Researcher: Which surface of the target does the binder cover?

Modeller: On PqqD, the bacterial peptide chaperone of pyrroloquinoline quinone biosynthesis, it covers a strand, nearby loops and an adjoining helical face. The structures and verdicts on binding are all computed, and none has been tested by experiment.

Researcher: The target sequence is: MNRPQRNTAIVWRHEAGRERELLAAQQQGEDISEGGTVILVHQGTMHQLNLLGGEIWLRCDGERSLEQIINELAGEYEVDRGELEQDVRDFVADLEQRGWLIDG

The starting nanobody is: QVQLVESGGSLVQPGGSLRLSCAASGRTSTIGSIGWFRQAPGKEREFVAAIEWSSGSTNYADSAKGRFTLSRDNTKNTVYLQMNSLKPDDTAVYYCAAVNKGYVMSSVDDIYYWGQGTQVTVSS

Co-folded model of the target and the binder:
């Protein structure tokens, strides 16, 4: 691969305001309400990605490799890099299986 | 593959309490959140509550807030739904559900794994 690219057939929207609200609530230790930071519509069905899923989706531009995506996210999360890498790979593979990502 | 097994469904009187359990087994490392949906007769499945596995953050439907508490046992890959102040309207089959990491658990269309369901009946 592995330069994942968003399939242009997928209509989607980044909910930046909600993303800011979720980050603020998380920092304050508040319950995070339902809702995603990225909303996708495919074949009439709405899907939502959470904060991590949304950040991965937004970086799937056909120019970044998976390793570059992982490196960028590693600076933002206090988790083991090996775990983050596996999480990113699994999520991208799932989106590729759904046809929402293609190899760029 | 992930398997979800519910238990604890029963008949209870209005105002009573009940604790449901959901045990996850198999390739559980892919799970991002585990939670509960319910389906009353003649209605669609609806979200009840979910817990994000890594953070422990919980999320509740409005109908569950204040009455239901979701918790987890980190050593057993098990989540519990404590249901208090039960009402006849809570009568439903309760399904354990899981989504993979990266998704929001609030839509049936994103659920990767379903349990077989456990019946909760609140007699009027």
């Amino acid at each position: 691969m592995n330069r994942p690219q968003r399939n242009t057939a997928i209509v989607w929207r980044h909910e930046a305001g909600r993303e800011r609200e979720l980050l603020a609530a998380q920092q304050q230790g508040e319950d995070i309400s339902e809702g995603g930071t990225v909303i996708l519509v495919h074949q009439g069905t709405m899907h939502q990605l959470n904060l991590l899923g949304g950040e991965i989706w937004l970086r799937c531009d056909g120019e970044r490799s998976l390793e570059q995506i992982i490196n960028e996210l590693a600076g933002e999360y206090e988790v083991d890099r090996g775990e983050l890498e596996q999480d990113v790979r699994d999520f991208v593979a799932d989106l590729e299986q759904r046809g929402w990502l293609i190899d760029g | 593959q992930v398997q979800l097994v519910e238990s604890g469904g029963s008949l209870v009187q209005p105002g009573g309490s009940l604790r449901l359990s959901c045990a996850a087994s198999g390739r559980t490392s892919t799970i991002g959140s585990i939670g509960w949906f319910r389906q009353a007769p003649g209605k669609e499945r609806e979200f009840v509550a979910a817990i994000e596995w890594s953070s422990g953050s919980t999320n509740y439907a409005d109908s569950a807030k204040g009455r239901f508490t979701l918790s987890r046992d980190n050593t057993k890959n098990t989540v519990y739904l404590q249901m208090n102040s039960l009402k006849p309207d809570d009568t439903a089959v309760y399904y354990c559900a899981a989504v993979n990491k990266g998704y929001v658990m609030s839509s049936v269309d994103d659920i990767y794994y379903w349990g077989q369901g456990t019946q909760v009946t609140v007699s009027s």

How do they meet?

Modeller: Mostly through the binder's CDR3, which runs along the target strand from Thr45 to Leu49 and reaches the helix bearing Asp87, Phe91, Asp94 and Arg98. CDR2 touches the target loop at Glu34. Numbering is sequential along each chain, not by an antibody scheme. Each step mutates the running best and is compared with it.

Researcher: What does V104S+Y112D, in CDR3, do?

Modeller: Predicted affinity is far lower. Ser104 keeps the backbone hydrogen bond to target Gln48 and adds one to Glu34, but loses valine's contact with Gly35 and Asn50. Asp112 trades tyrosine's hold on target Asp94 for a salt bridge with Arg98. The new polar bonds apparently cannot repay the lost packing.

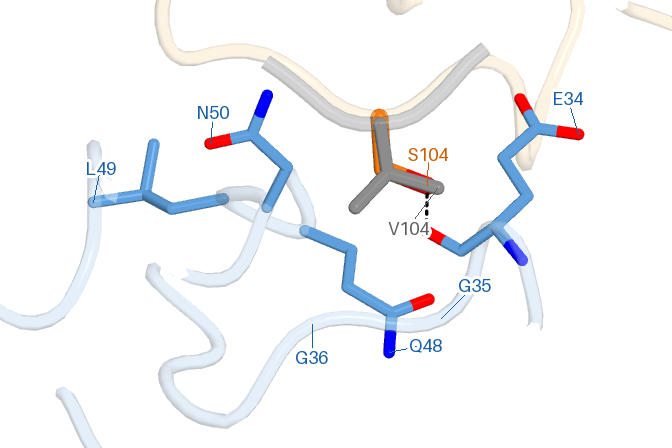
V104S near target Glu34, Gln48 and Asn50, with the old side chain gray, the new one orange and target residues blue. In every panel, a dashed line is a polar contact in that particular model; only those that persist from model to model count as bonds in the text.

Researcher: And E52D+Y103A, in CDR2 and CDR3?

Modeller: The calculation strongly disfavors it, and finds no reliable binding position. Glu52 only grazes target Asn50, whereas Tyr103 lies against Leu49, Phe91, Asp94 and Leu95 and hydrogen-bonds to Arg98. Removing that ring is the likelier cause.

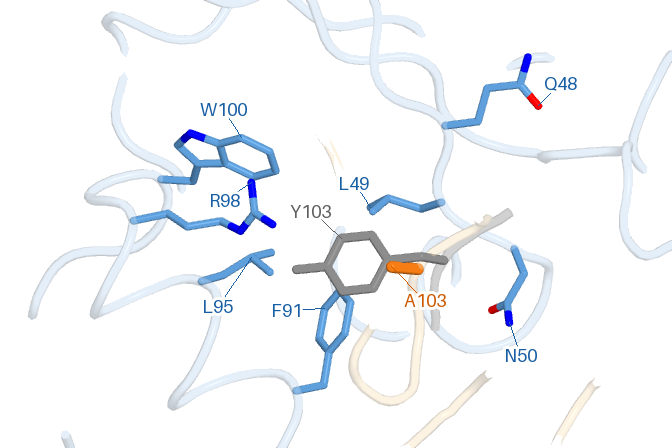
Y103A beside target Leu49, Phe91, Leu95 and Arg98.

Researcher: What about K101Y+Y103N+D109A, all in CDR3?

Modeller: This variant is much less likely to bind, by the model, and its placement is uncertain. It gives up Lys101's salt bridge to target Asp87, the ring at 103 and Asp109's contact with target Thr45. Any of these could matter.

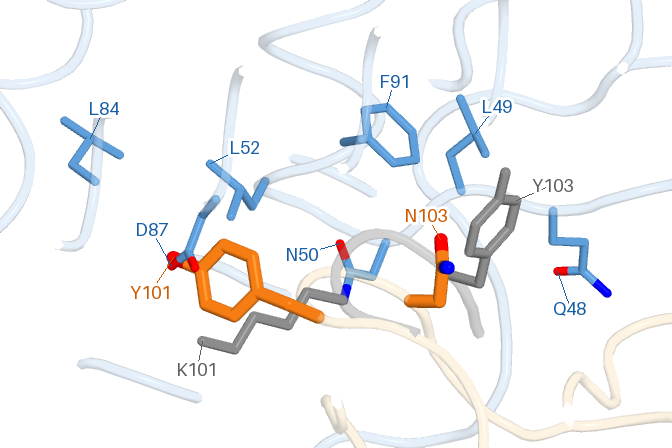
Y103N and K101Y laid onto the earlier design's pose, near target Leu49, Asp87 and Phe91.

Researcher: How does S107N+D109N, further along CDR3, fare?

Modeller: It is predicted to stabilize the complex and becomes the running best. Ser107 only brushed target Met46, and Asp109 rested on Thr45. Both asparagines now hydrogen-bond to the Met46 backbone, with Asn107 also touching Gln48 and Asn109 still on Thr45. The binder's Asp110 gains a bond to the target's Gln48 backbone. Amides can donate hydrogen bonds, unlike charged aspartate, which plausibly suits an exposed strand edge.

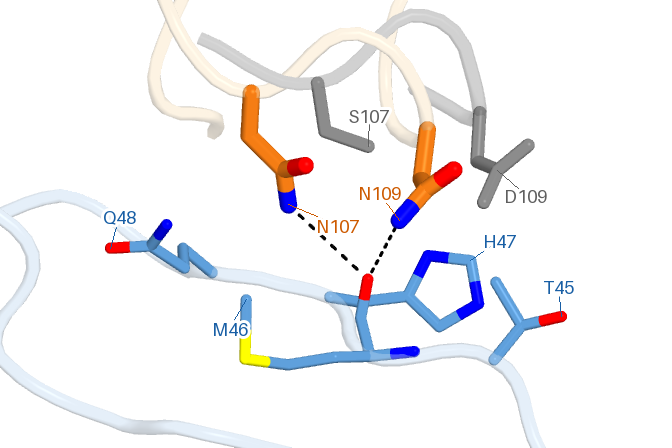
D109N and S107N along target Thr45, Met46, His47 and Gln48.

Researcher: Then K101H+Y103K+N109L?

Modeller: It is predicted to be very harmful, leaving no trustworthy pose. The salt bridge to target Asp87 and the amide bonding to Met46 are both given up. Lysine also puts a charge where the ring met target Leu49 and Phe91, probably a poor match.

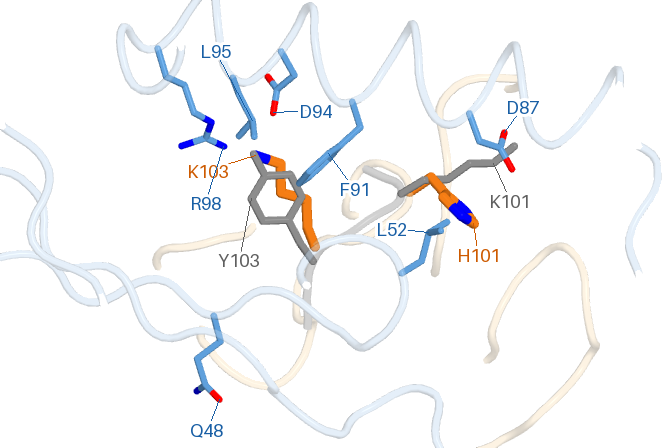
Y103K and K101H overlaid on the earlier design's pose, near target Asp87, Phe91 and Asp94.

Researcher: What happens with N100M+G102F, in CDR3?

Modeller: The calculation favors it, so it is the new running best. Phe102 retains glycine's backbone bond to target Asn50 and adds contact with Leu52, Gly53, Ile56, Asp87 and Phe91, a largely nonpolar pocket between helices. Met100, like asparagine, only skims target Asp94. Elsewhere, binder Asn59 gains a bond to target Asp31, and Tyr103 stops leaning on Arg98. Filling the pocket is the likely gain, though the mutations come together.

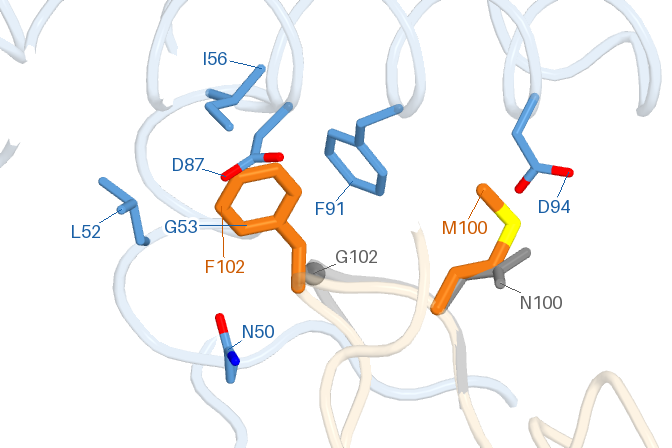
G102F and N100M with target Leu52, Ile56, Phe91 and Asp94.

Researcher: And M100F+F102H at the same positions?

Modeller: Predicted affinity falls sharply. Phe100 remains marginal at target Asp94. His102 keeps the backbone bond and touches target Leu52, Gly53 and Phe91, but no longer Ile56 or Asp87. Burying a polar ring in this greasy pocket may be costly.

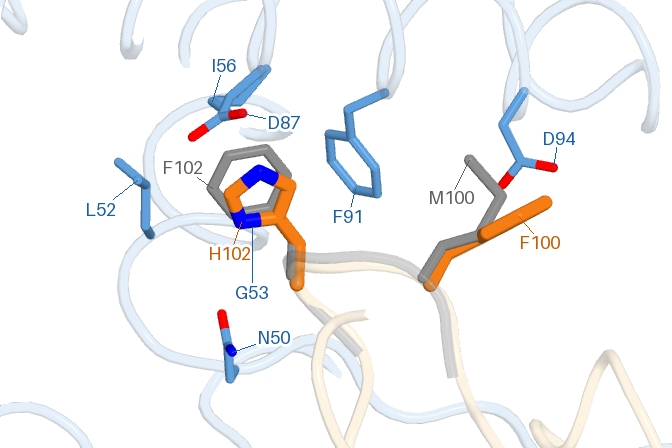
F102H and M100F with target Leu52, Gly53, Phe91 and Asp94.

Researcher: What of S106P+N109D+D110L, in CDR3?

Modeller: It is heavily disfavored by the calculation, which cannot settle on a docking. Ser106 bonds to target Glu34 through both backbone and side chain, and proline can do neither. Asn109's bond to target Met46 and Asp110's to His47 and Gln48 are also at stake, so the blame cannot be divided.

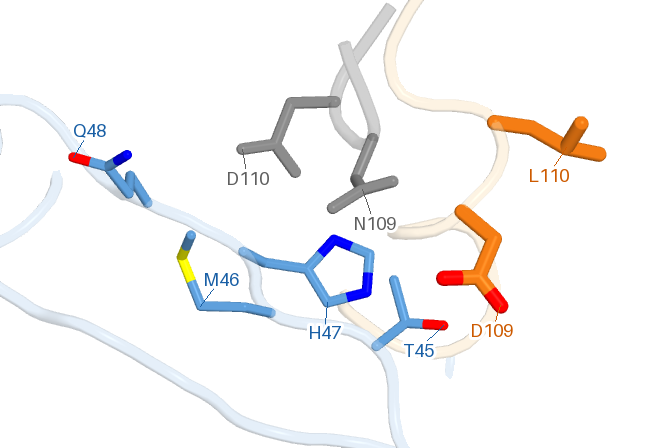
D110L and N109D laid onto the earlier design's pose, beside target Thr45 to Gln48.

Researcher: How about F102M+M105Y, also in CDR3?

Modeller: It is predicted to destabilize the complex greatly. Met102 touches the same target residues as phenylalanine, so its contacts do not explain the drop. Tyr105 loses methionine's backbone bond to target Glu34, and Asn59 lets go of Asp31, which suggests a loosened grip on that loop.

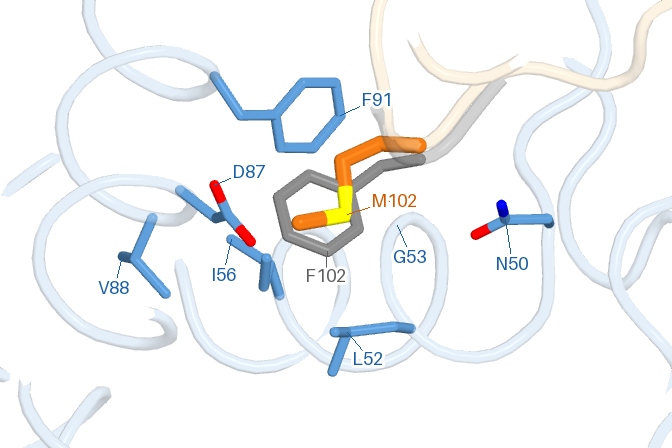
F102M among target Leu52, Ile56, Asp87 and Phe91.

Researcher: And Y103S+Y112F?

Modeller: The model makes binding far less likely. Ser103 only grazes target Leu49 and Phe91 and lacks tyrosine's bonds to Asp94 and Arg98. Phe112 sits closer against target Arg98 than Tyr112 did, but bonds to the target's Asp31 and Glu34 disappear. Serine is probably too small for the patch at 103.

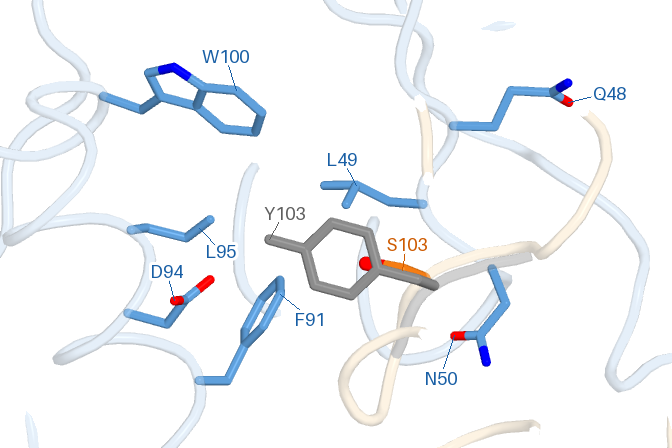
Y103S near target Leu49, Phe91 and Asp94.

Researcher: What does T30N+M100H+F102W do, adding a CDR1 change?

Modeller: Predicted affinity is much lower. Asn30 gains only a faint contact with target Asp90, and His100 loses the faint one with Asp94. Trp102 leaves target Leu52, Gly53 and Ile56 to lie against Asp90, Phe91 and Asp94, while Tyr103 loses Phe91. Tryptophan seems too bulky for the pocket and may displace its neighbor.

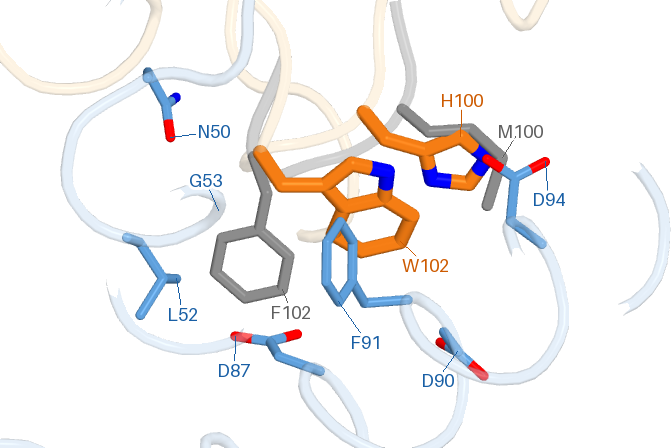
F102W and M100H with target Leu52, Asp90, Phe91 and Asp94.

Researcher: Then K101Y+N107M?

Modeller: The pair is predicted to be severely harmful, and no dependable arrangement emerges. Tyrosine cannot form lysine's salt bridge to target Asp87, and methionine's side chain cannot make asparagine's bond to Met46. With Tyr103 intact here, the result suggests that at least one of these polar links matters.

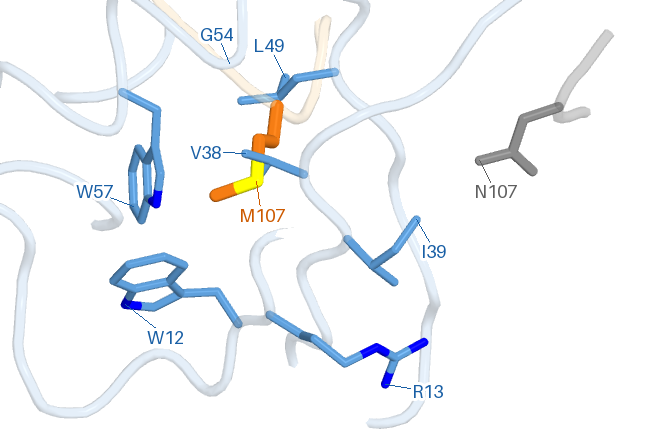
N107M laid onto the earlier design's pose, with target Val38, Ile39 and Leu49 among the residues drawn.

Researcher: What about S57A+F102L+Y103R, in CDR2 and CDR3?

Modeller: It is strongly disfavored, with the modelled binding position left in doubt. Ala57 lacks the hydroxyl that bonds to target Asp31, and both rings around target Phe91 go. Arginine at 103 would also bring positive charge near the target's Arg98, a possible further penalty.

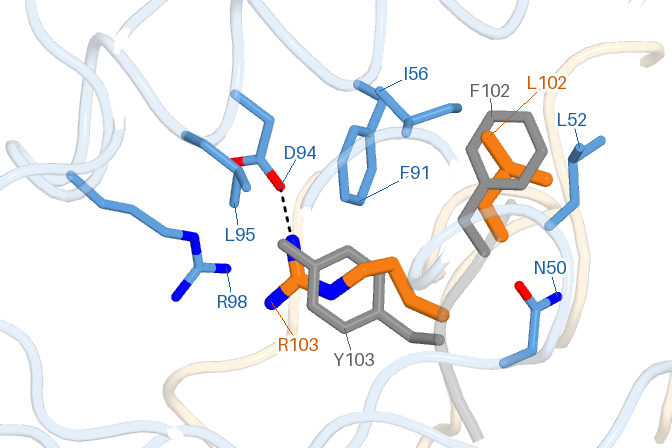
F102L and Y103R with target Leu52, Phe91, Asp94 and Arg98.

Researcher: How does M100Y+D110Q fare?

Modeller: It is predicted to destabilize the complex badly. Tyr100 makes fuller contact with target Asp94, but Gln110 merely rests against Gln48, losing aspartate's hydrogen bonds to His47 and the Gln48 backbone. Binder Tyr112 takes over at His47, while bonds to the target's Asp31 and Glu34 are lost. Glutamine may be too long for the site.

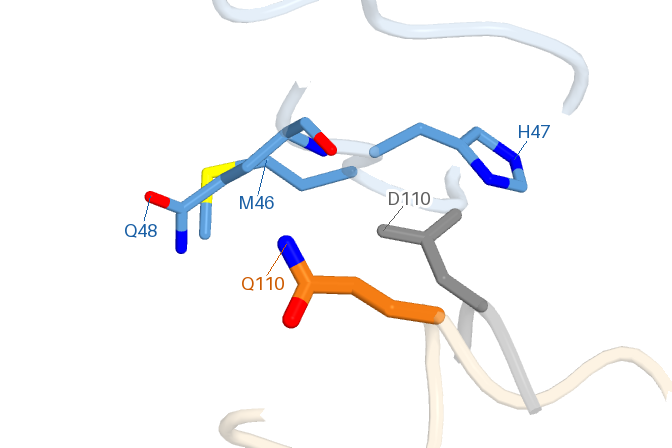
D110Q beside target Met46, His47 and Gln48.

Researcher: And F102G+Y112R?

Modeller: It is predicted to be harmless but no better, so the running best stays. Gly102 empties the pocket, keeping only the backbone bond to target Asn50. Arg112 turns tyrosine's faint contacts into a salt bridge with target Asp94 and a hydrogen bond to Gln97, and Tyr103 gains contacts with Asn50 and Arg98. These gains may offset the missing ring.

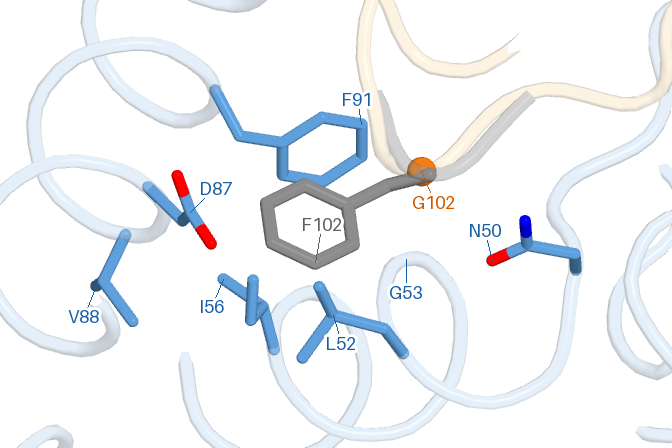
F102G with target Asn50, Leu52, Ile56 and Phe91.

Researcher: What happens with N107S+N109D, restoring the starting residues?

Modeller: Predicted affinity is lower. Ser107 and Asp109 both lose the hydrogen bond to the target's Met46 backbone, though Asp109 still touches Thr45, and contacts with the Asp31 and Glu34 loop thin out. This supports the asparagines as a pair without separating them.

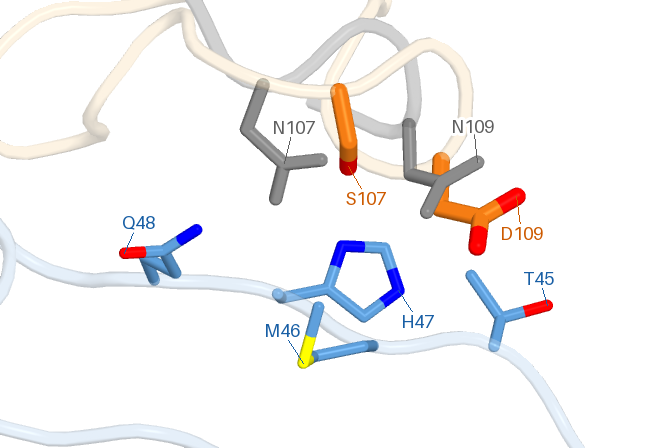
N109D and N107S along target Thr45, Met46, His47 and Gln48.

Researcher: What of S57G+Y103W+D110N?

Modeller: It is predicted to be helpful and takes over as the running best. Trp103 gives up tyrosine's bonds to target Asp94 and Arg98 but spreads across Leu49, Phe91, Leu95, Arg98 and the target's Trp100. Asn110 preserves aspartate's contacts, and Asn109 adds a backbone bond to target His47. Gly57 loses serine's bond to target Asp31. Broader nonpolar burial at 103 is a plausible reason, though no variant isolates it.

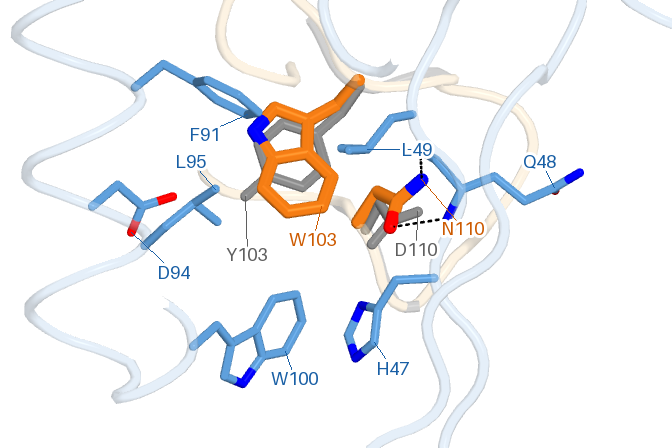
Y103W and D110N with target His47, Leu49, Phe91, Leu95 and Trp100.

Researcher: And F102G+M105P?

Modeller: That variant is less likely to bind, by the model. The pocket empties again, now without Arg112 to compensate. Pro105 has no backbone hydrogen to donate to target Glu34, and Ser106 loses its backbone bond there too, although binder Thr58 gains one to target Asp31. Either mutation could contribute.

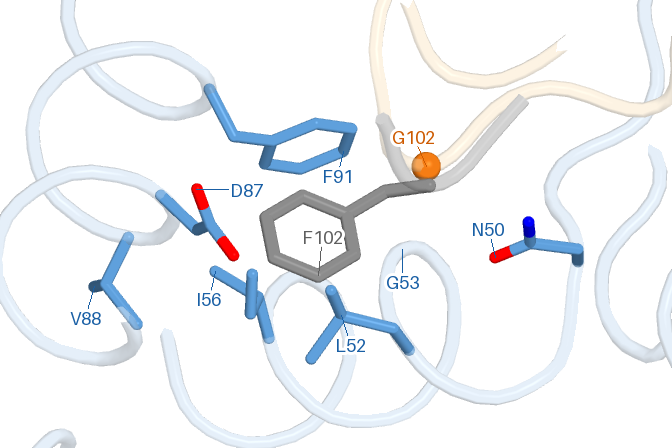
F102G with target Leu52, Ile56, Val88 and Phe91.

Researcher: What does G57Y+M100E do?

Modeller: The calculation disfavors it. Tyr57 improves on glycine's faint contact, resting against target Asp31 and bonding to the Gly29 backbone. But where Met100 skimmed target Asp90, Glu100 puts a negative charge near Asp94, and that repulsion may outweigh the gain.

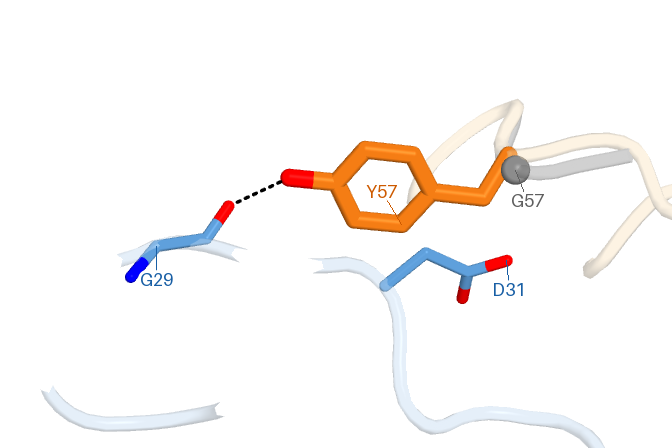
G57Y beside target Gly29 and Asp31.

Researcher: Which design is best overall?

Modeller: The one carrying S57G+N100M+G102F+Y103W+S107N+D109N+D110N. Its predicted affinity is far higher than the starting nanobody's, and its interface is modelled with confidence.

Its sequence is: QVQLVESGGSLVQPGGSLRLSCAASGRTSTIGSIGWFRQAPGKEREFVAAIEWSSGGTNYADSAKGRFTLSRDNTKNTVYLQMNSLKPDDTAVYYCAAVMKFWVMSNVNNIYYWGQGTQVTVSS

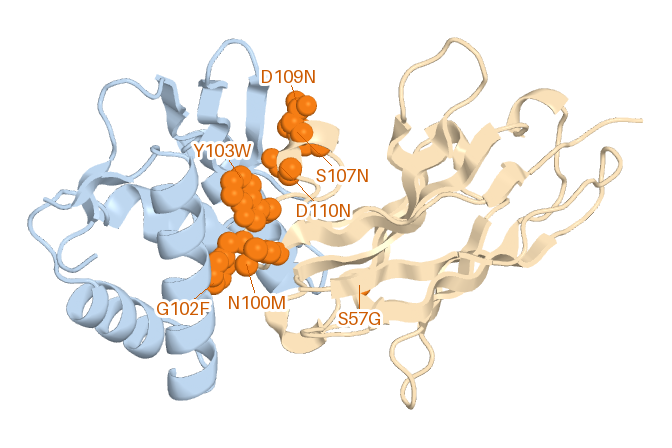
The whole final complex, with the target pale blue, the binder pale orange and side chains that differ from the start as orange spheres.

Researcher: So what does this target want from a binder?

Modeller: The predictions favor an aromatic core in CDR3: phenylalanine at 102 in the pocket of target Leu52, Ile56 and Phe91, and a large ring at 103, tryptophan in the best design, over Leu49, Phe91 and Leu95. Flanking these, they favor Lys101 paired with target Asp87 and Val104 against Gln48. The target strand suits short polar side chains, with asparagines at binder positions 107, 109 and 110 bonding along Met46 to Gln48. Binder Asn59, Ser106 and the backbone at 105 hold the target loop around Glu34.

Disfavored variants carry small or charged residues at 103, histidine or tryptophan at 102, proline at 105 or 106, longer side chains at 110, or an acid at 100 near target Asp94. Every step combines mutations, so these preferences for single positions remain inferences.